The starting design was a nanobody modelled against a conjugative transfer protein from Legionella, lying across a helix and the strand beside it.

Target sequence: MKGYTGVVFALLFSTGFVYSANAHWLTNLIATREGAAVGLRVKAADKKNGFFSAHGFILFYASTCPHCHQFAPVLKRWCERHHAQVLPLSFDNHALPDFPDFSSATTEWVNAAFQGLAIQYPALFILNFKTQTLYPVGFGAMTESELNARMASLMPKIIAHERGESRP

Starting nanobody: QVKLEESGGGLVQAGGSLRLSCAASGSISSLDGMGWFRQAPGKEREFVADISLGDGRTYYADSVKGRFTIYRDNYKNTVYLQMNSLKPEDTAVYYCNAERYETFQEYWGQGTQVTVSS

Predicted starting complex, target first:
């Protein structure tokens, strides 16, 4: 196990306006995936249950995809309301207007999320920062009410699964 | 593509037991999980229990842990919820839920009413 400390101190957590304008906090998530597990998220201090202190969204998209443009503002508003972070992963290395900072949808991310199945976008997953488990949320341009309903059913399942409930 | 049919709801006295059934039909061979949610009048729908169809692991909401048991019948594509030590606060419409992760599809049944009288 290596690299825990480096990511924490990269001043990326200073919100690094600088950074590169690129997604500095999203870069931390990518670094965590690449073998340095530093998963400290601050946003959820005193949040009830703290779900989004330990989880964030992964959005796979292409900038030429009309459904991606339709969905992005829905996801952005949802995340602002619930204090959730998003890592936008681009297949074509161009931004969406609602997510100007992005990272590439690398082979490692694609394999982890789609596991050899057909790639679809937009595709939305929840990532557990510590275990790196990806939970499928949905694909296509969900409306706000569809995203609300899906998250309401999915979040408690994730919480129960992560508590390691009884086996049959 | 997948249909879920619940049964087994009804009226029962506090302290009693009921068993709910959810039979899945259609394109069911690739389902990854099945479970139960419930919704009382004026409240949000809440998670009750889930079973992974691959490895049989079960998961429960804290409010039902120790009283409810979810299990499956390997031959009938049916999932059961055994509800023991029922309380008036368990009164709700119970919905079966199924998921196919590879296509990001979620399926719901029509619901079955459970009423627990004091």
């Amino acid at each position: 196990m290596k690299g825990y400390t480096g990511v924490v101190f990269a001043l990326l957590f200073s919100t690094g306006f600088v950074y590169s304008a690129n997604a500095h906090w999203l870069t931390n998530l990518i670094a965590t995936r690449e073998g340095a597990a530093v998963g400290l998220r601050v946003k959820a201090a005193d949040k009830k249950n703290g779900f989004f202190s330990a989880h964030g969204f992964i959005l796979f998209y292409a900038s030429t995809c009309p459904h991606c443009h339709q969905f992005a503002p829905v996801l952005k508003r949802w995340c602002e309301r619930h204090h959730a972070q998003v890592l936008p992963l681009s297949f074509d290395n161009h931004a969406l207007p609602d997510f100007p900072d992005f990272s590439s949808a690398t082979t490692e991310w694609v394999n982890a999320a789609f596991q050899g199945l057909a790639i679809q976008y937009p595709a939305l997953f929840i990532l557990n920062f510590k275990t790196q488990t990806l939970y499928p949320v949905g694909f296509g341009a969900m409306t706000e009410s569809e995203l609300n309903a899906r998250m309401a059913s999915l979040m408690p399942k994730i919480i129960a699964h992560e508590r390691g409930e009884s086996r049959p | 593509q997948v249909k879920l049919e619940e049964s087994g709801g009804g009226l029962v006295q506090a302290g009693g037991s009921l068993r709910l059934s959810c039979a899945a039909s259609g394109s069911i061979s690739s389902l990854d999980g099945m479970g139960w949610f419930r919704q009382a009048p004026g409240k949000e729908r809440e998670f009750v229990a889930d079973i992974s169809l691959g490895d049989g692991r079960t998961y429960y909401a804290d409010s039902v842990k120790g009283r409810f048991t979810i299990y499956r019948d390997n031959y009938k594509n049916t999932v059961y919820l055994q509800m023991n030590s029922l309380k008036p606060e368990d009164t709700a419409v119970y919905y079966c839920n199924a998921e196919r992760y590879e296509t990001f599809q979620e399926y719901w049944g029509q619901g079955t009413q459970v009423t627990v009288s004091s």

All structures and binding changes described here were computed, not observed in experiments. Residues are numbered sequentially along each chain, rather than by an antibody scheme.

The nanobody's framework residues F37, F47 and W108 covered the target helix between S153 and A160. From CDR3, E99 and E106 formed salt bridges with target R150, while E99 and N97 engaged target K157, and Y101 and F104 rested on the strand around P136. From CDR2, D50 and Y59 met target H161, and D62 paired with target R163. This design was the first baseline.

## Round 1: E99→S/T103→I

The CDR3 substitutions E99→S/T103→I were predicted to impair binding severely. E99 had bridged target R150 and K157, whereas T103 only grazed target F139. The variant had no reliable pose. Losing the negative charge is a plausible cause, although neither substitution was tested alone.

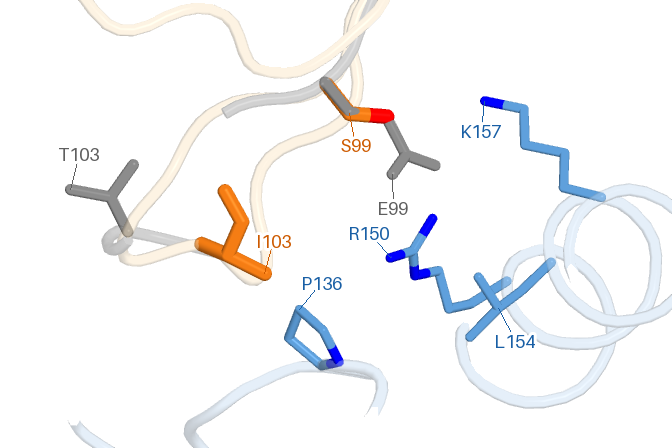
E99→S/T103→I overlaid on the earlier pose near target R150 and K157, with old side chains gray, new ones orange and target residues blue. The close-ups each come from a single predicted structure, whose polar contacts are dashed; the text counts only contacts that most of the models share.

## Round 2: E106→D

With E106→D in CDR3, predicted affinity fell sharply. The glutamate had paired with target R150 and hydrogen-bonded to target S153, and the variant could not be placed with confidence. Aspartate keeps the charge but is one methylene shorter, suggesting that reach mattered.

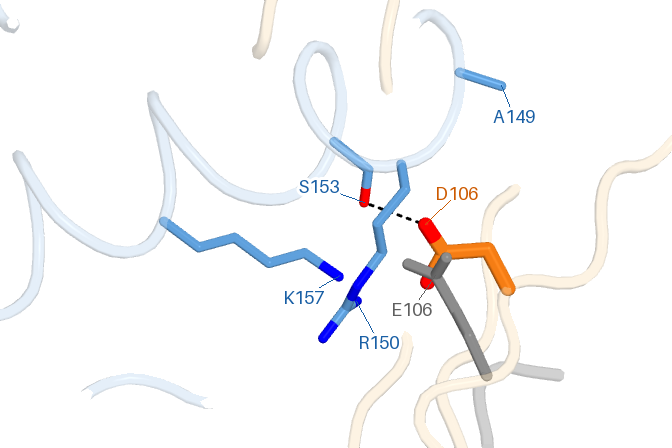
E106→D beside target R150, S153 and K157.

## Round 3: F104→Y

F104→Y in CDR3 greatly lowered predicted affinity. The phenyl ring had nestled against target F125, P136, G138 and F139. No dependable pose emerged with tyrosine, perhaps because its hydroxyl was hard to accommodate on this nonpolar patch.

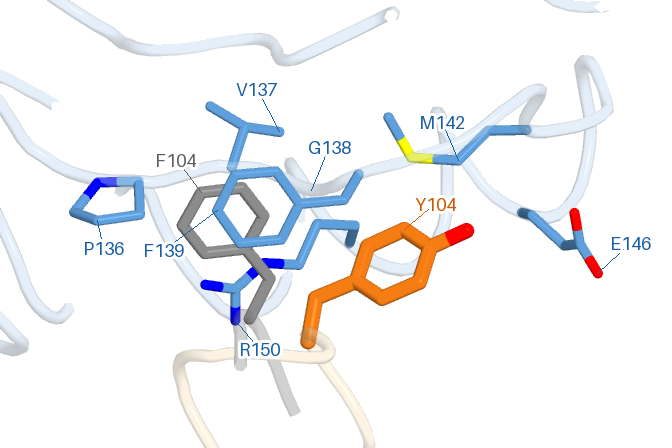
F104→Y beside target P136, G138 and F139.

## Round 4: Y59→R

Predicted affinity dropped steeply with Y59→R in CDR2. Tyrosine had lain against target A160, H161 and E165, and the variant's placement was uncertain. A flexible, charged arginine may have covered this surface less well than a flat ring.

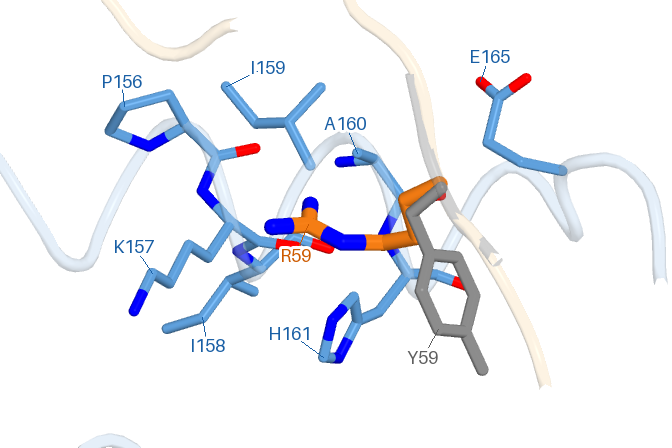
Y59→R overlaid on the earlier pose near target A160, H161 and E165.

## Round 5: E106→S

E106→S was predicted to impair binding greatly, and gave no reliable pose. Serine can form hydrogen bonds, but lacks the length and charge with which glutamate had engaged target S153 and R150 together.

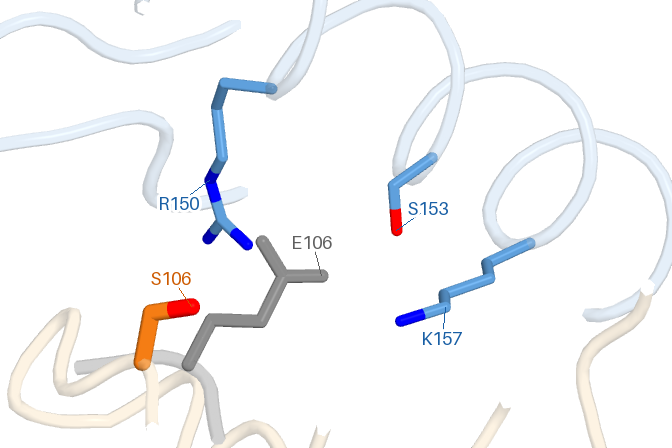
E106→S near target R150, S153 and K157.

## Round 6: G54→S/Q105→K

Predicted affinity rose with G54→S/Q105→K, in CDR2 and CDR3 respectively, and both substitutions entered the baseline. Neither position touched the target consistently, before or after. The pose shifted, and nanobody D50 came to rest against target K157. The effect may have been indirect, as the contacts do not explain it.

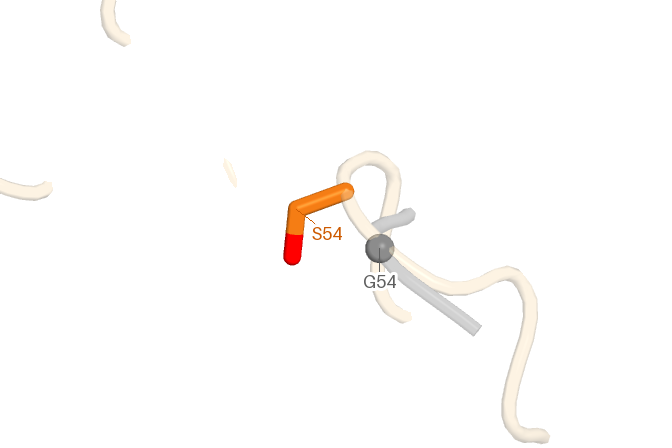
G54→S, with no target residue close enough to draw.

## Round 7: R57→S/Y101→L/E106→W

The combination R57→S/Y101→L/E106→W caused a large fall in predicted affinity. In the new baseline, R57 of CDR2 touched target P168, Y101 touched target L117, and E106 still held target R150 and S153. The variant's pose was unresolved. Replacing the acid with a bulky indole may have contributed, but the other substitutions could share responsibility.

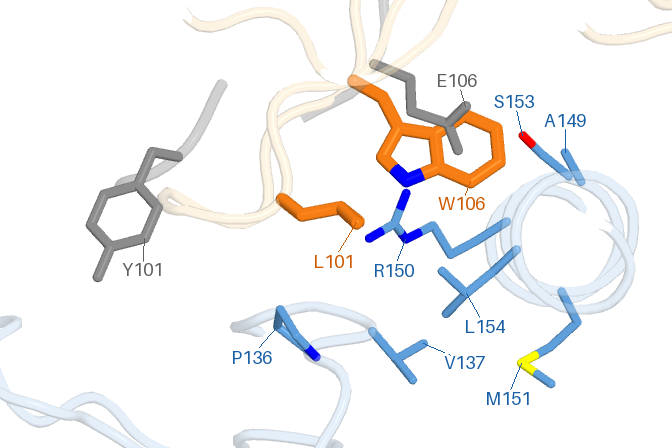
E106→W and Y101→L near target P136, R150 and S153.

## Round 8: R57→L/N97→R/F104→V

R57→L/N97→R/F104→V was predicted to impair binding severely, leaving no trustworthy pose. R57 had touched target P168, N97 had hydrogen-bonded to target K157, and F104 had covered target L117 and the strand. Arginine at 97 might repel the lysine, and valine might leave the nonpolar patch underfilled; these effects were not separated.

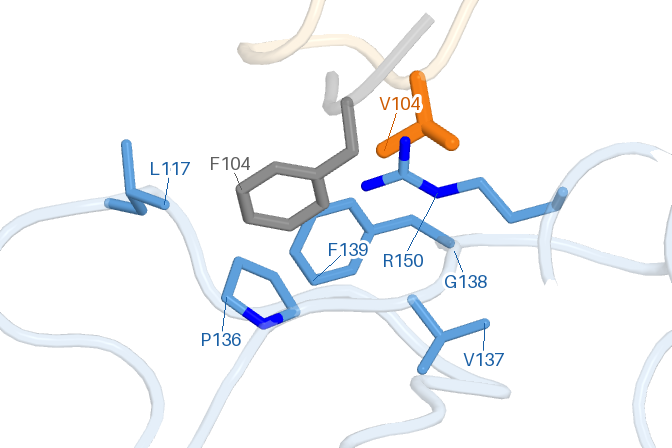
F104→V near target L117, P136 and F139.

## Round 9: R57→K/E106→N

With R57→K/E106→N, predicted affinity fell far below the baseline, and the new contacts could not be established. Lysine preserved the positive charge near target P168, whereas asparagine removed the charge facing target R150. Earlier single substitutions at 106 make the latter the likelier cause.

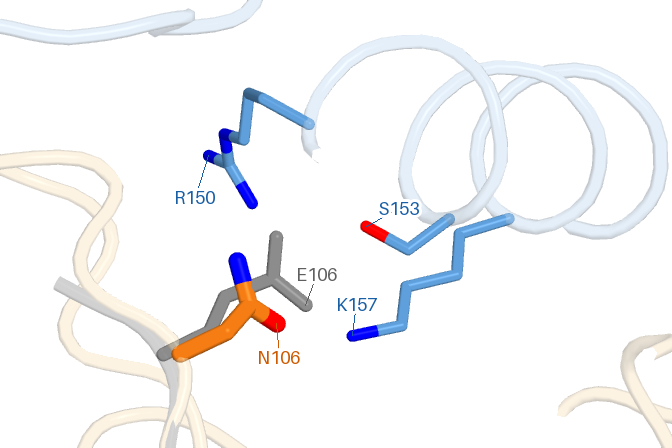
E106→N overlaid on the earlier pose near target R150, S153 and K157.

## Round 10: D50→E

D50→E in CDR2 sharply reduced predicted affinity. Glutamate kept aspartate's contact with target K157 and added a salt bridge to it, while the pose shifted and nanobody F104 met target F125. These apparent gains do not explain the loss: an added salt bridge need not improve the whole interface.

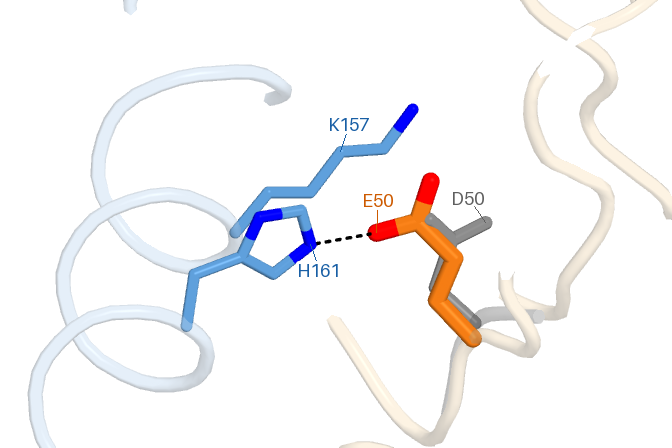
D50→E beside target K157 and H161.

## Round 11: E106→V

E106→V was predicted to impair binding heavily, and the variant could not be positioned reliably. Short, nonpolar valine can supply neither the salt bridge to target R150 nor the side-chain hydrogen bond to target S153, which probably explains the loss.

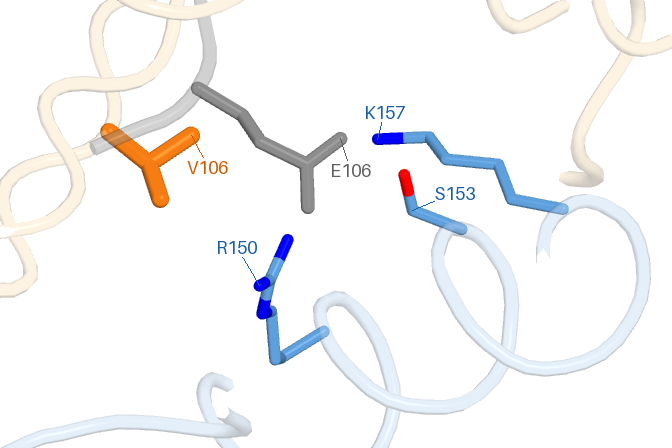
E106→V near target R150, S153 and K157.

## Round 12: D32→K/D50→E/Y101→H

D32→K/D50→E/Y101→H was predicted to improve binding and became the baseline. Position 32 in CDR1 had no lasting target contact in either form, and H101 touched target L117 as tyrosine had. E50 again added a salt bridge to target K157. Because D50→E alone had been strongly unfavorable, the gain apparently depended on one or both companions, in a way the contacts do not reveal.

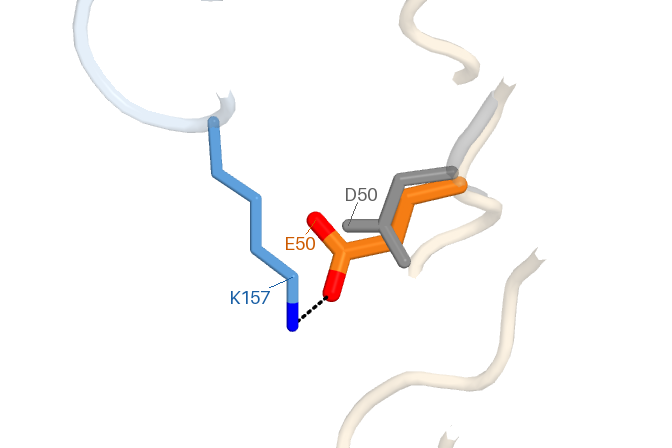
D50→E beside target K157.

## Round 13: R57→W

Predicted affinity fell with R57→W. By now R57 had no persistent target contact, whereas tryptophan reached target E165. A large hydrophobic ring may have been a poor neighbor for that carboxylate.

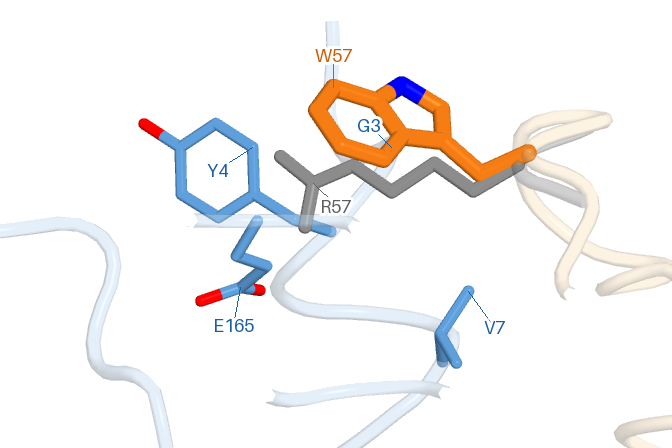
R57→W near target Y4, V7 and E165, with the old binder overlaid on the new pose.

## Round 14: R100→N

R100→N in CDR3 raised predicted affinity and was carried into the baseline. Neither side chain engaged the target steadily, so contacts offer no explanation. Removing a positive charge next to nanobody E99 might have eased the loop's approach to the basic face of the target helix.

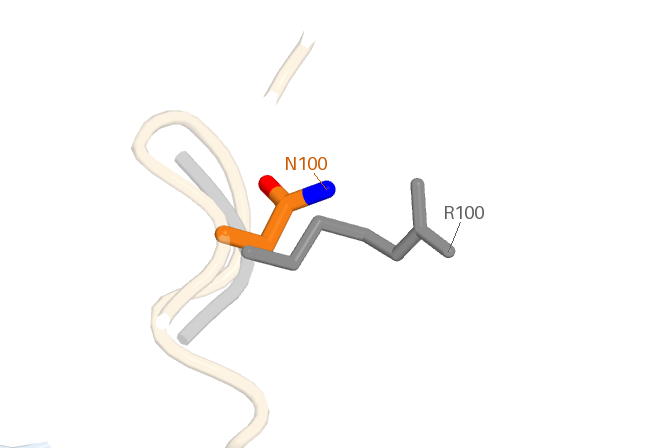
R100→N, with no target residue near enough to show.

## Round 15: Y59→W/E99→N/H101→M

A steep fall in predicted affinity followed Y59→W/E99→N/H101→M. Y59 had rested on target A160 and H161, E99 had paired with target R150 and K157, and H101 had brushed target L117. No convincing pose remained. As in round 1, loss of the acid at 99 was a plausible but unisolated cause.

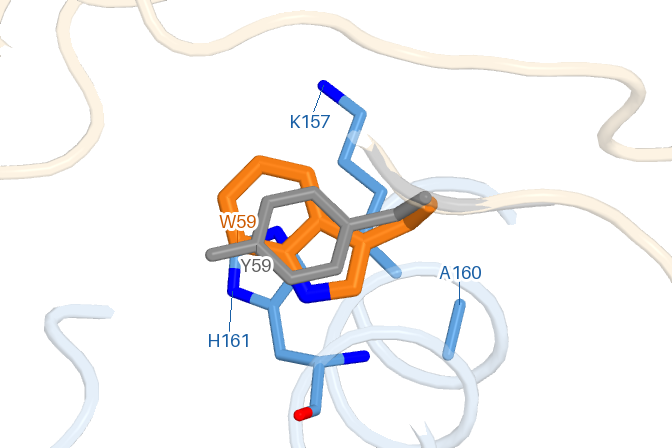
Y59→W overlaid on the earlier pose near target K157, A160 and H161.

## Round 16: R57→P/T103→K

R57→P/T103→K was predicted to impair binding greatly. Position 57 lacked a stable target contact before and after, and position 103 lost only a glancing touch on target F139. This hardly accounts for the result. Proline may have strained CDR2, or added positive charge may have been unfavorable in CDR3.

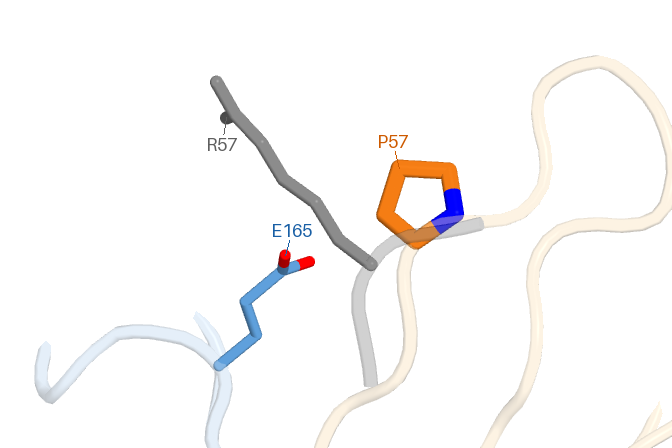
R57→P near target E165.

## Round 17: E50→L/Y59→F/F104→L

Predicted affinity was essentially unchanged by E50→L/Y59→F/F104→L, so the baseline stood. L50 touched target K157 without the salt bridge. F59 kept target A160 and H161 and added E165. L104 lost target L117 but lay along the strand from P136 to F139. Nonpolar packing may have sufficed at these positions, or gains and losses may have cancelled.

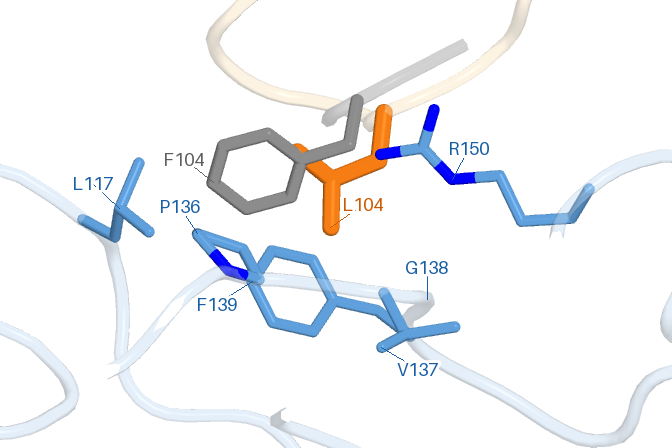
F104→L near target L117, P136, V137, G138 and F139.

## The resulting design

The best design was the baseline from round 14, carrying D32→K/D50→E/G54→S/R100→N/Y101→H/Q105→K. Its predicted affinity was far above that of the start, and its interface was modelled with confidence.

Final nanobody: QVKLEESGGGLVQAGGSLRLSCAASGSISSLKGMGWFRQAPGKEREFVAEISLSDGRTYYADSVKGRFTIYRDNYKNTVYLQMNSLKPEDTAVYYCNAENHETFKEYWGQGTQVTVSS

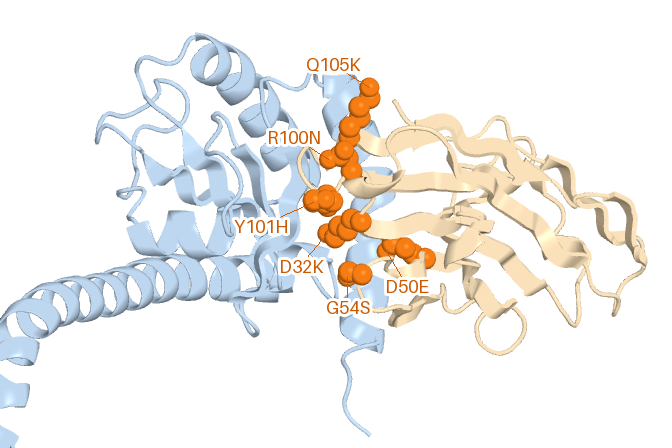
The final complex, with the target pale blue, the binder pale orange and side chains that differ from the start as orange spheres.

The predictions favored a binder that met target R150 and K157 with acidic side chains. The evidence was strongest for glutamate at nanobody position 106, where every replacement, even aspartate, was strongly unfavorable. E99 and the hydrogen-bonding N97 also appeared worth keeping, although they were changed only in combinations. E50 paired with target K157, but its value depended on context.

Around these charges, the favored design placed phenylalanine at 104 on the target's L117, P136 and F139 patch, and an aromatic ring at 59 against target A160 and H161. Leucine at 104 and phenylalanine at 59 were tolerated within one combination. Nanobody F37 and F47 on the helix, and D62 opposite target R163, kept their contacts but were never varied.

The predictions argued against shortening or neutralizing E106, adding a hydroxyl at 104, or placing arginine at 59 or tryptophan at 57. Every predicted improvement left E99, F104 and E106 intact and included a substitution outside the steady contacts.